# Designing a nanobody against a HicB antitoxin

The target is a HicB family antitoxin from a type II toxin-antitoxin system of Lactiplantibacillus, possibly just one domain of it. The site spans helices, strands and loops, mixing hydrophobic side chains with acidic ones.

Target: MKHDLAIYPAIFEPTDGLIMVSFPDVPAVHTFGDNDVEATLMATDALALALYGESRPKPSAVADVQLKANQYLVMITVDMDEARRKITRPTVRKNVTIPADLEILARKQGLNFSEVLTKALRTQLHA

Starting nanobody: QVQLQESGGGLVQAGGSLRLSCAASGTISSFYSMGWYRQAPGKQREWVAGIKRDGKTAYADFVKGRFTISRDNAKNTVFLQMNSLKPEDTAVYYCNRMGTFNNGIYVPWGKGTQVTVSS

Structure prediction before any mutation:
């Protein structure tokens, strides 16, 4: 019941094999994806980050959004409570041992070990 | 975590070229798409170009054909090659992430790099 939802119209525009996304009410937010699903996921993340810690503009009504012939409207919903939890998640220190050849390759690529480990854990745990 | 430093700006005559660089202090993983933005005085920051994790690129209409975004993941650096510059391209240029499939890490805006194009 007490979910802090942010819901805004987004304009999707297919161009050059991509789908461009913009928000009439949040003009600094732009992103793109290969298809509707990816573009929606990118839009959700970008909107959440843009609104985090900011005053939120009033969303435009669907009827008031002007669309060009090759554009379509997608309503993007962000659960801001969930977004805040994900952005502010506490971290813990863990000592790990990895093969030396992987350490050398990762360092050469400039990889962040914590980010790589976190991504792998989230994938394995479906989190 | 990730800090961004833009460089390569300067004063150039119309029709000239500049190459901007965006160095990140952390790792820009394949999970992040990166973008260039610009902000002229009194205007909102506007998107200029983006590069996806897989290397696909997209451009705002007002720069298409003139600007090229690229990325060197080994150097943790994103570039913006700007050709055929116009006085209306005058702005402070910034880089940042555009978004991800998952909630991304907050990345503060850098100081930007000033580009001034004289007629």
């Amino acid at each position: 019941m007490k979910h802090d939802l942010a819901i805004y119209p987004a304009i999707f525009e297919p161009t050059d094999g991509l789908i461009m996304v913009s928000f009439p009410d949040v003009p600094a937010v732009h992103t793109f994806g290969d298809n509707d699903v990816e573009a929606t996921l990118m839009a959700t993340d970008a909107l959440a980050l843009a609104l985090y810690g900011e005053s939120r503009p009033k969303p435009s009504a669907v009827a008031d959004v002007q669309l060009k012939a090759n554009q379509y409207l997608v309503m993007i919903t962000v659960d801001m409570d969930e977004a805040r939890r994900k952005i502010t998640r506490p971290t813990v220190r863990k000592n790990v041992t990895i093969p030396a050849d992987l350490e050398i390759l990762a360092r050469k690529q400039g990889l962040n070990f914590s980010e790589v480990l976190t991504k792998a854990l989230r994938t394995q745990l479906h989190a | 975590q990730v800090q961004l430093q833009e460089s390569g700006g300067g004063l150039v005559q119309a029709g000239g070229s500049l190459r901007l660089s965006c160095a990140a202090s952390g790792t820009i993983s394949s999970f992040y798409s990166m973008g260039w933005y610009r902000q002229a005085p009194g205007k909102q920051r506007e998107w200029v170009a983006g590069i996806k994790r897989d290397g696909k690129t997209a451009y705002a209409d007002f720069v298409k054909g003139r600007f090229t975004i690229s990325r060197d993941n080994a150097k943790n650096t994103v570039f913006l090659q700007m050709n055929s510059l116009k006085p209306e391209d005058t702005a402070v240029y910034y880089c940042n992430r555009m978004g991800t499939f998952n909630n991304g890490i907050y990345v503060p805006w850098g100081k930007g790099t000033q580009v001034t194009v004289s007629s």

Nothing here has been made or assayed; all structures and outcomes are computed. Numbering runs sequentially along each chain, without an antibody scheme. Swaps are always in the binder, and target residues are labelled as such.

## Candidate 1

Gly50Arg + Ile51Val + Phe101Ile alters two CDR2 residues that graze target Phe32 and a CDR3 residue with no steady contact. Predicted binding falls far behind that of the starting design. No reliable pose emerges. Arginine may be too bulky for position 50, though the swaps cannot be separated.

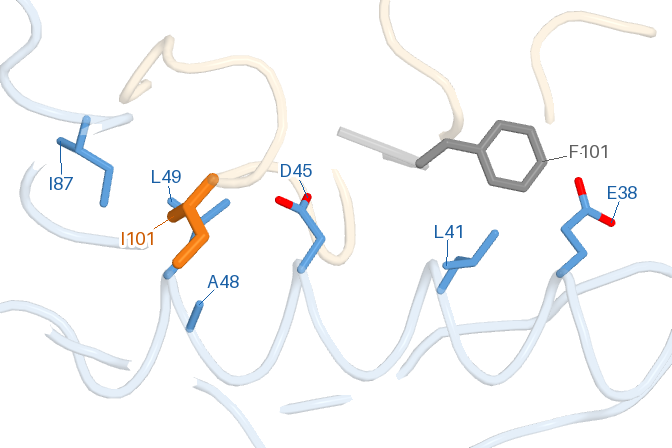
Phe101Ile, overlaid on the earlier pose near target Leu41, Asp45 and Leu49, with the old side chain gray, the new one orange and target residues blue. In every panel, a dashed line is a polar contact in that particular model; the text follows the consensus of the predictions, so the two can differ.

## Candidate 2

In Lys56Asn + Gly104Asn, the lysine forms a salt bridge with target Asp34, and the glycine brushes target Ile87. There is reason to expect binding about as strong as before. Asn56 hydrogen-bonds to target Asp34, and Asn104 makes backbone hydrogen bonds with target Thr88. These may offset the lost salt bridge and some packing lost elsewhere. The starting design stays.

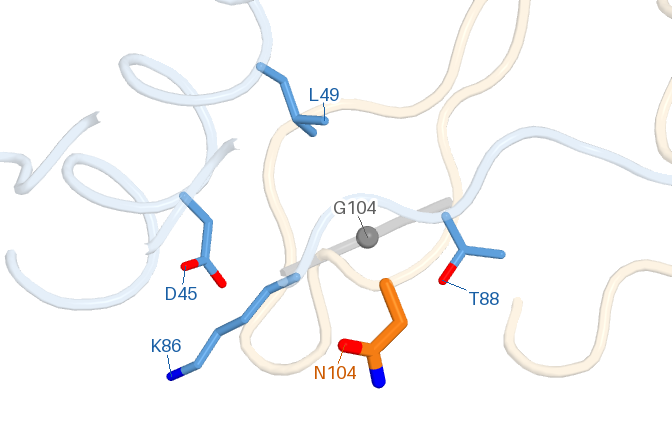
Gly104Asn with target Asp45, Leu49, Lys86 and Thr88.

## Candidate 3

Asp54Asn + Lys56Glu changes two neighbors of target Asp34: a like-charged aspartate and the bridging lysine. This form is predicted to perform worse than the starting design. Its pose is uncertain, but glutamate facing an aspartate plausibly costs more than neutralizing position 54 saves.

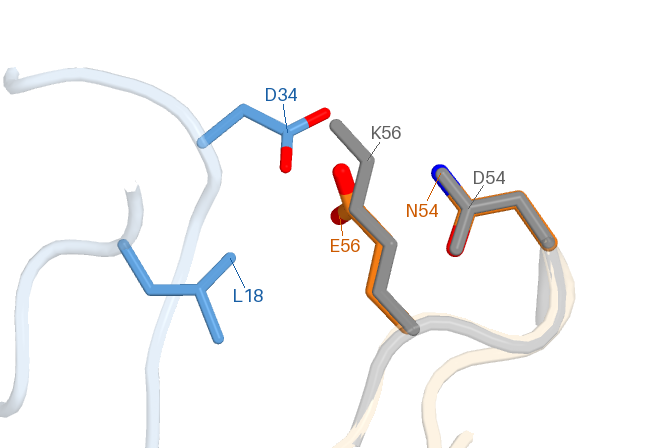
Asp54Asn + Lys56Glu, overlaid on the earlier pose near target Leu18 and Asp34.

## Candidate 4

In Thr27Met + Ala58Val, the threonine rests against target Asn112, and the alanine against target Met20 and Phe32. The pair is computed to be roughly neutral for binding. Met27 finds no lasting partner, while Val58 keeps alanine's contacts, suggesting room for a slightly larger side chain. Neither swap is kept.

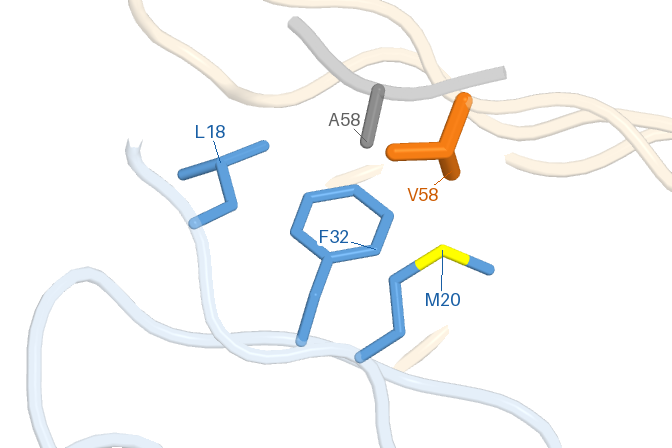
Ala58Val with target Leu18, Met20 and Phe32.

## Candidate 5

Gly50Ile + Phe101Leu revisits the glycine beside target Phe32 and the unengaged phenylalanine. Modelled binding trails that of the starting design. Ile50 packs against target Phe32, and Leu101 reaches target Asp45, Leu49, Ala83 and Ile87. However, the pose shifts, and binder Thr27 and Trp47 lose contacts. New packing may not pay if it displaces the binder.

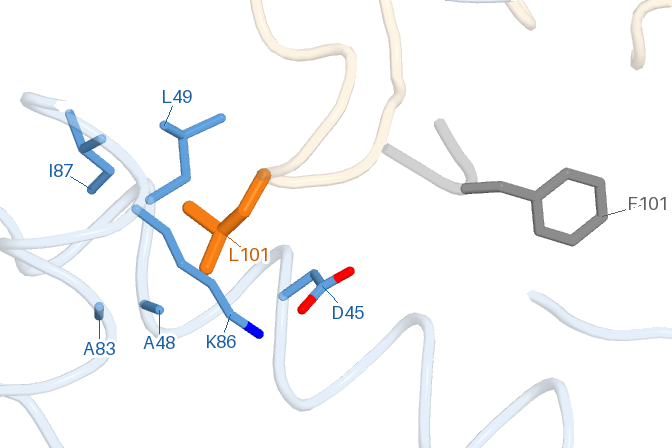
Phe101Leu near target Leu49, Ala83 and Ile87, with the old binder overlaid on the new pose.

## Candidate 6

Thr27Gln + Gly104Leu replaces the threonine on target Asn112 and the glycine that skims target Ile87. There is reason to expect stronger binding, and this becomes the best design so far. Gln27 has no steady contact, whereas Leu104 settles against target Asp45, Leu49, Lys86 and Ile87. Covering this partly hydrophobic patch is the likely gain, although leucine is not tried alone.

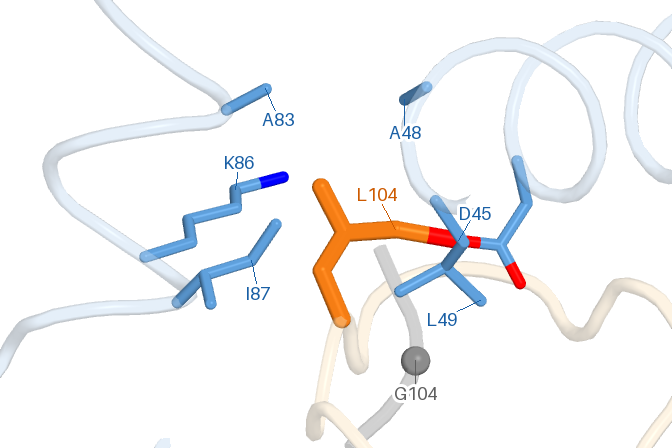
Gly104Leu with target Asp45, Leu49, Lys86 and Ile87.

## Candidate 7

In Tyr32Arg + Ser33Gly + Asn103Arg, the tyrosine hydrogen-bonds to target Asn112, the serine grazes target Met42, and the asparagine grazes target Asp45 and Glu115. This form is predicted to perform on a par with candidate 6. Arg32 leans on target Met42, but Gly33 and Arg103 engage nothing steadily. The added charges form no salt bridges, perhaps explaining the unchanged result. Candidate 6 stays.

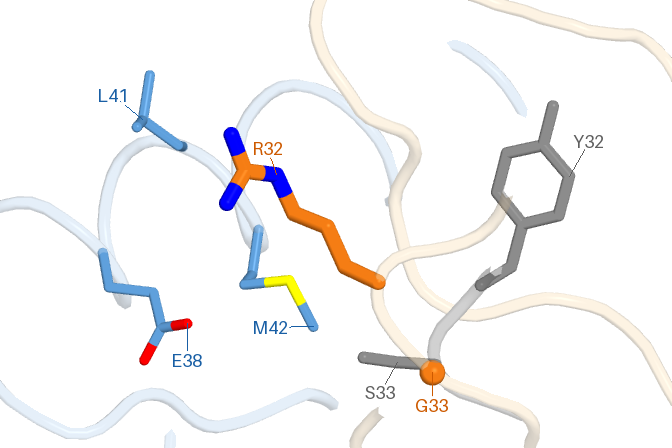
Tyr32Arg + Ser33Gly near target Glu38, Leu41 and Met42, with the old binder overlaid on the new pose.

## Candidate 8

In Ser33Leu + Phe101Pro + Asn102Asp, the serine lightly touches target Met42, the phenylalanine now lies against target Leu41, and the asparagine brushes target Glu115. The trio is predicted to favor binding and is carried forward. Leu33 packs against target Phe32 and Pro101 against target Met42, while Asp102 has no steady partner. Binder Tyr32 gains a hydrogen bond to target Glu38 and packing against target Met42. Better hydrophobic coverage probably helps, though no single swap can be credited.

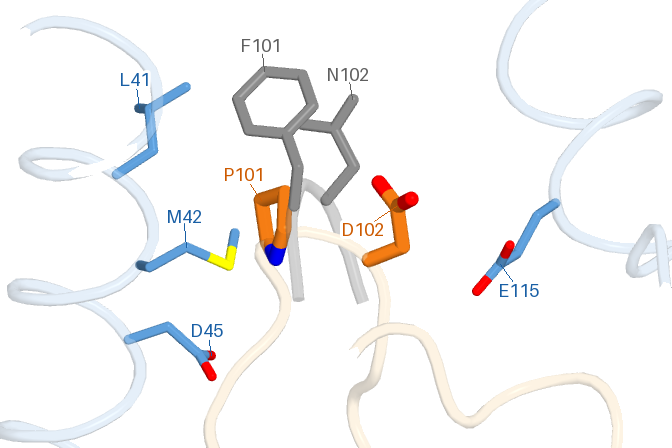
Phe101Pro + Asn102Asp with target Leu41, Met42, Asp45 and Glu115.

## Candidate 9

Tyr32Asp + Arg53His replaces that tyrosine on target Glu38 and Met42, plus an arginine without steady contacts. Predicted binding trails that of candidate 8. Neither new residue engages, and binder Arg97 loses its salt bridge to target Asp45. A short acid is probably a poor substitute for a ring beside a glutamate.

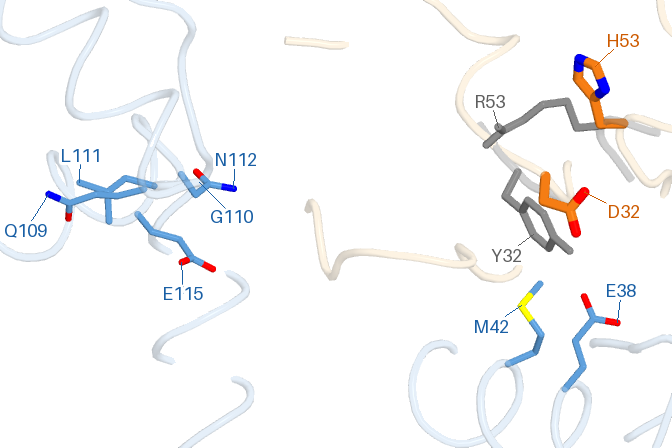
Tyr32Asp + Arg53His with target Glu38, Met42 and Asn112.

## Candidate 10

In Met98Asp + Gly99Arg, the methionine packs against target Thr31 and Phe32, with a backbone hydrogen bond to the former; the glycine skims target Met42 and Asp45. Binding is expected to be weaker than candidate 8's. Asp98 only brushes target Leu49, and the pose shifts. Arg99 bridges to target Asp45, but binder Arg97 and Thr100 lose their bonds to it. The new bridge seems merely to replace an old one while methionine's packing is lost.

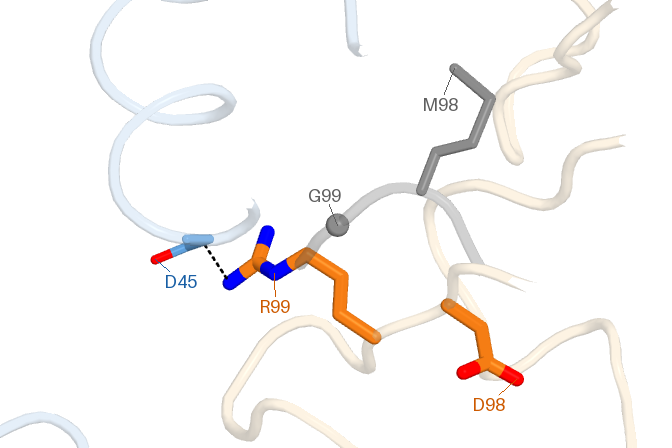
Met98Asp + Gly99Arg near target Asp45, with the old binder overlaid on the new pose.

## Candidate 11

Tyr32Arg + Arg97Glu + Pro101Gln changes the tyrosine on target Glu38 and Met42, the arginine paired with target Asp45, and the proline on target Met42. This form performs worse than candidate 8 in the model. Arg32 bridges to target Glu38, but Glu97 and Gln101 make only glancing contact. Since candidate 7 tolerates Arg32, the charge reversal at 97 and the lost proline are likelier causes.

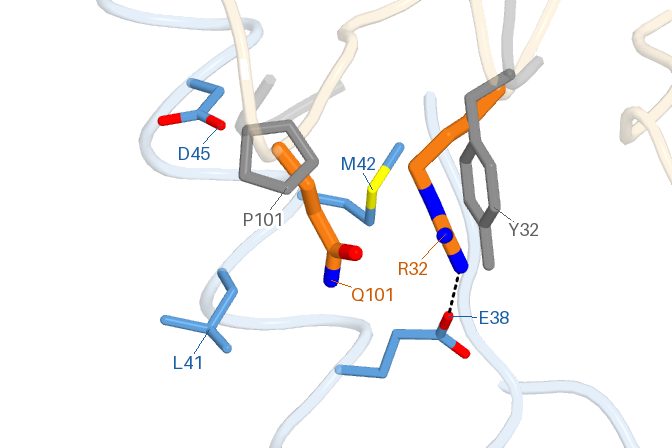
Tyr32Arg + Pro101Gln with target Glu38, Met42 and Asp45.

## Candidate 12

In Ser29Asp + Gly50Ser, the serine has no steady contact and the glycine grazes target Phe32. The pair is predicted to be strongly unfavorable for binding. The new residues touch no more than the old, so their own contacts do not explain this. Elsewhere, binder Arg97 loses its salt bridge and Met98 its hold on target Thr31 and Phe32. Even a small side chain at 50 may disturb the fit.

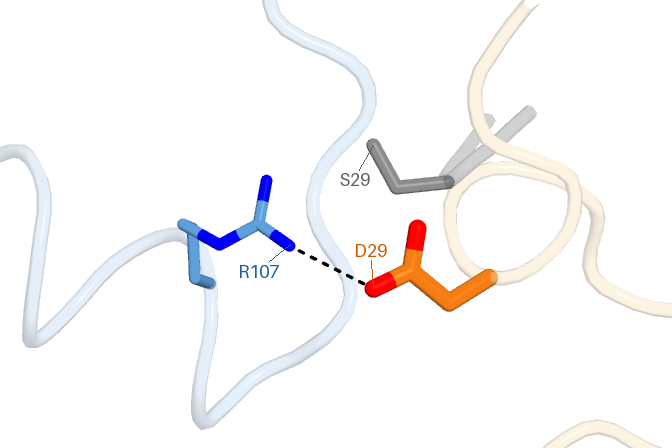
Ser29Asp near target Arg107, with the old binder overlaid on the new pose.

## Candidate 13

Ser29Asn + Tyr32Ser + Gly99Glu alters the free serine, the tyrosine on target Glu38 and Met42, and the glycine beside target Met42 and Asp45. Computed binding lags far behind candidate 8's. Asn29 stays unengaged, Ser32 scarcely reaches target Met42, and Glu99 sits near like-charged target Asp45. Repulsion and the missing ring may explain why the pose shifts and binder Arg97 and Met98 lose contacts.

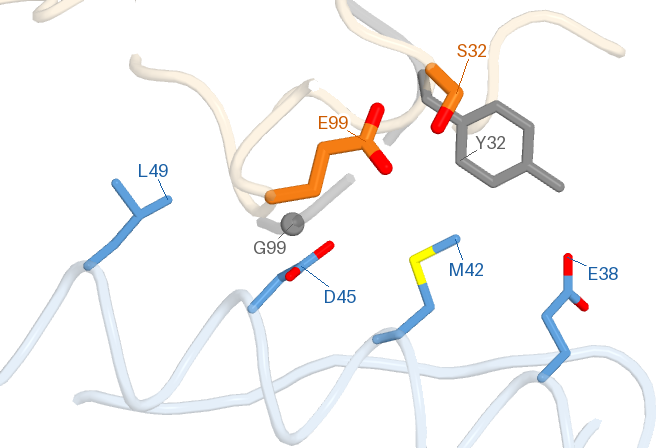
Tyr32Ser + Gly99Glu with target Glu38, Met42, Asp45 and Leu49.

## Candidate 14

Leu33Asp + Gly50Arg + Pro101Phe replaces the leucine and glycine next to target Phe32 and the proline on target Met42. There is reason to expect far weaker binding than candidate 8's. As in candidate 1, which shares Arg50, no dependable pose is found. Crowding and charges beside an aromatic ring are plausible causes.

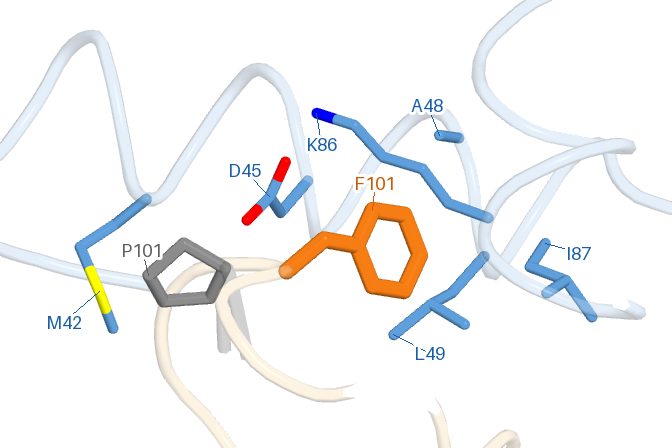
Pro101Phe with target Met42, Asp45 and Leu49.

## Candidate 15

In Ser30Thr + Thr100Ser, the serine has no steady contact and the threonine makes a backbone hydrogen bond to target Asp45. This form is predicted to outperform candidate 8, and both swaps are kept. Thr30 stays unengaged and Ser100 keeps the bond, so neither explains the gain directly. Binder Arg97 and Leu104 gain packing against target Leu49, perhaps because CDR3 seats more closely.

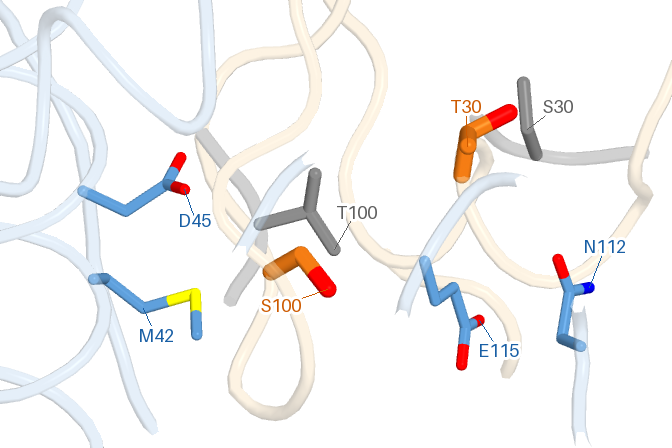
Ser30Thr + Thr100Ser with target Met42, Asp45, Asn112 and Glu115.

## What the target wants

The best design overall is candidate 15, carrying Thr27Gln + Ser30Thr + Ser33Leu + Thr100Ser + Phe101Pro + Asn102Asp + Gly104Leu. Its interface is confidently modelled, and its predicted binding is far better than the start's.

Final nanobody: QVQLQESGGGLVQAGGSLRLSCAASGQISTFYLMGWYRQAPGKQREWVAGIKRDGKTAYADFVKGRFTISRDNAKNTVFLQMNSLKPEDTAVYYCNRMGSPDNLIYVPWGKGTQVTVSS

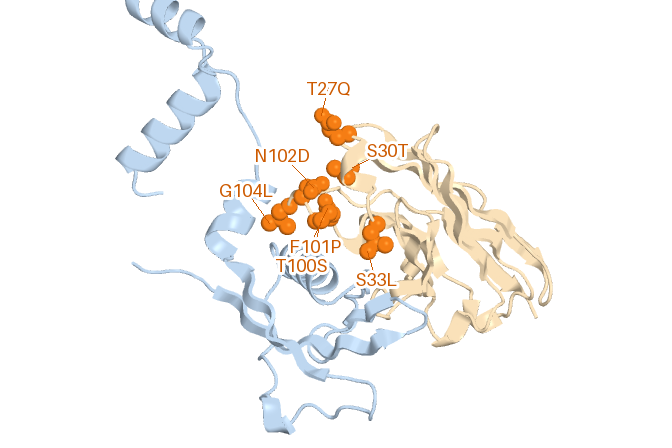
The final complex, target pale blue and binder pale orange, with side chains that differ from the start as orange spheres.

The predictions favor hydrophobic coverage of the site. Binder Leu104 and Tyr106 cover target Leu49 and Ile87; binder Tyr32, Leu33 and Pro101 cover target Met42; and binder Leu33, Trp47, Ala58 and Met98 share the surface around target Met20, His30 and Phe32.

They also favor positive charges or hydrogen-bond donors facing the target's acids. Binder Lys52 and Lys56 meet target Asp34, binder Lys52 and Tyr32 meet target Glu38, and binder Arg97 and Ser100 meet target Asp45. Every candidate that loses the Arg97 salt bridge is predicted to bind more weakly.

Finally, they favor keeping glycine at binder position 50 and avoiding acids at binder positions 32, 33, 56 and 97 to 99. These cautions are inferences, since each such swap comes with others.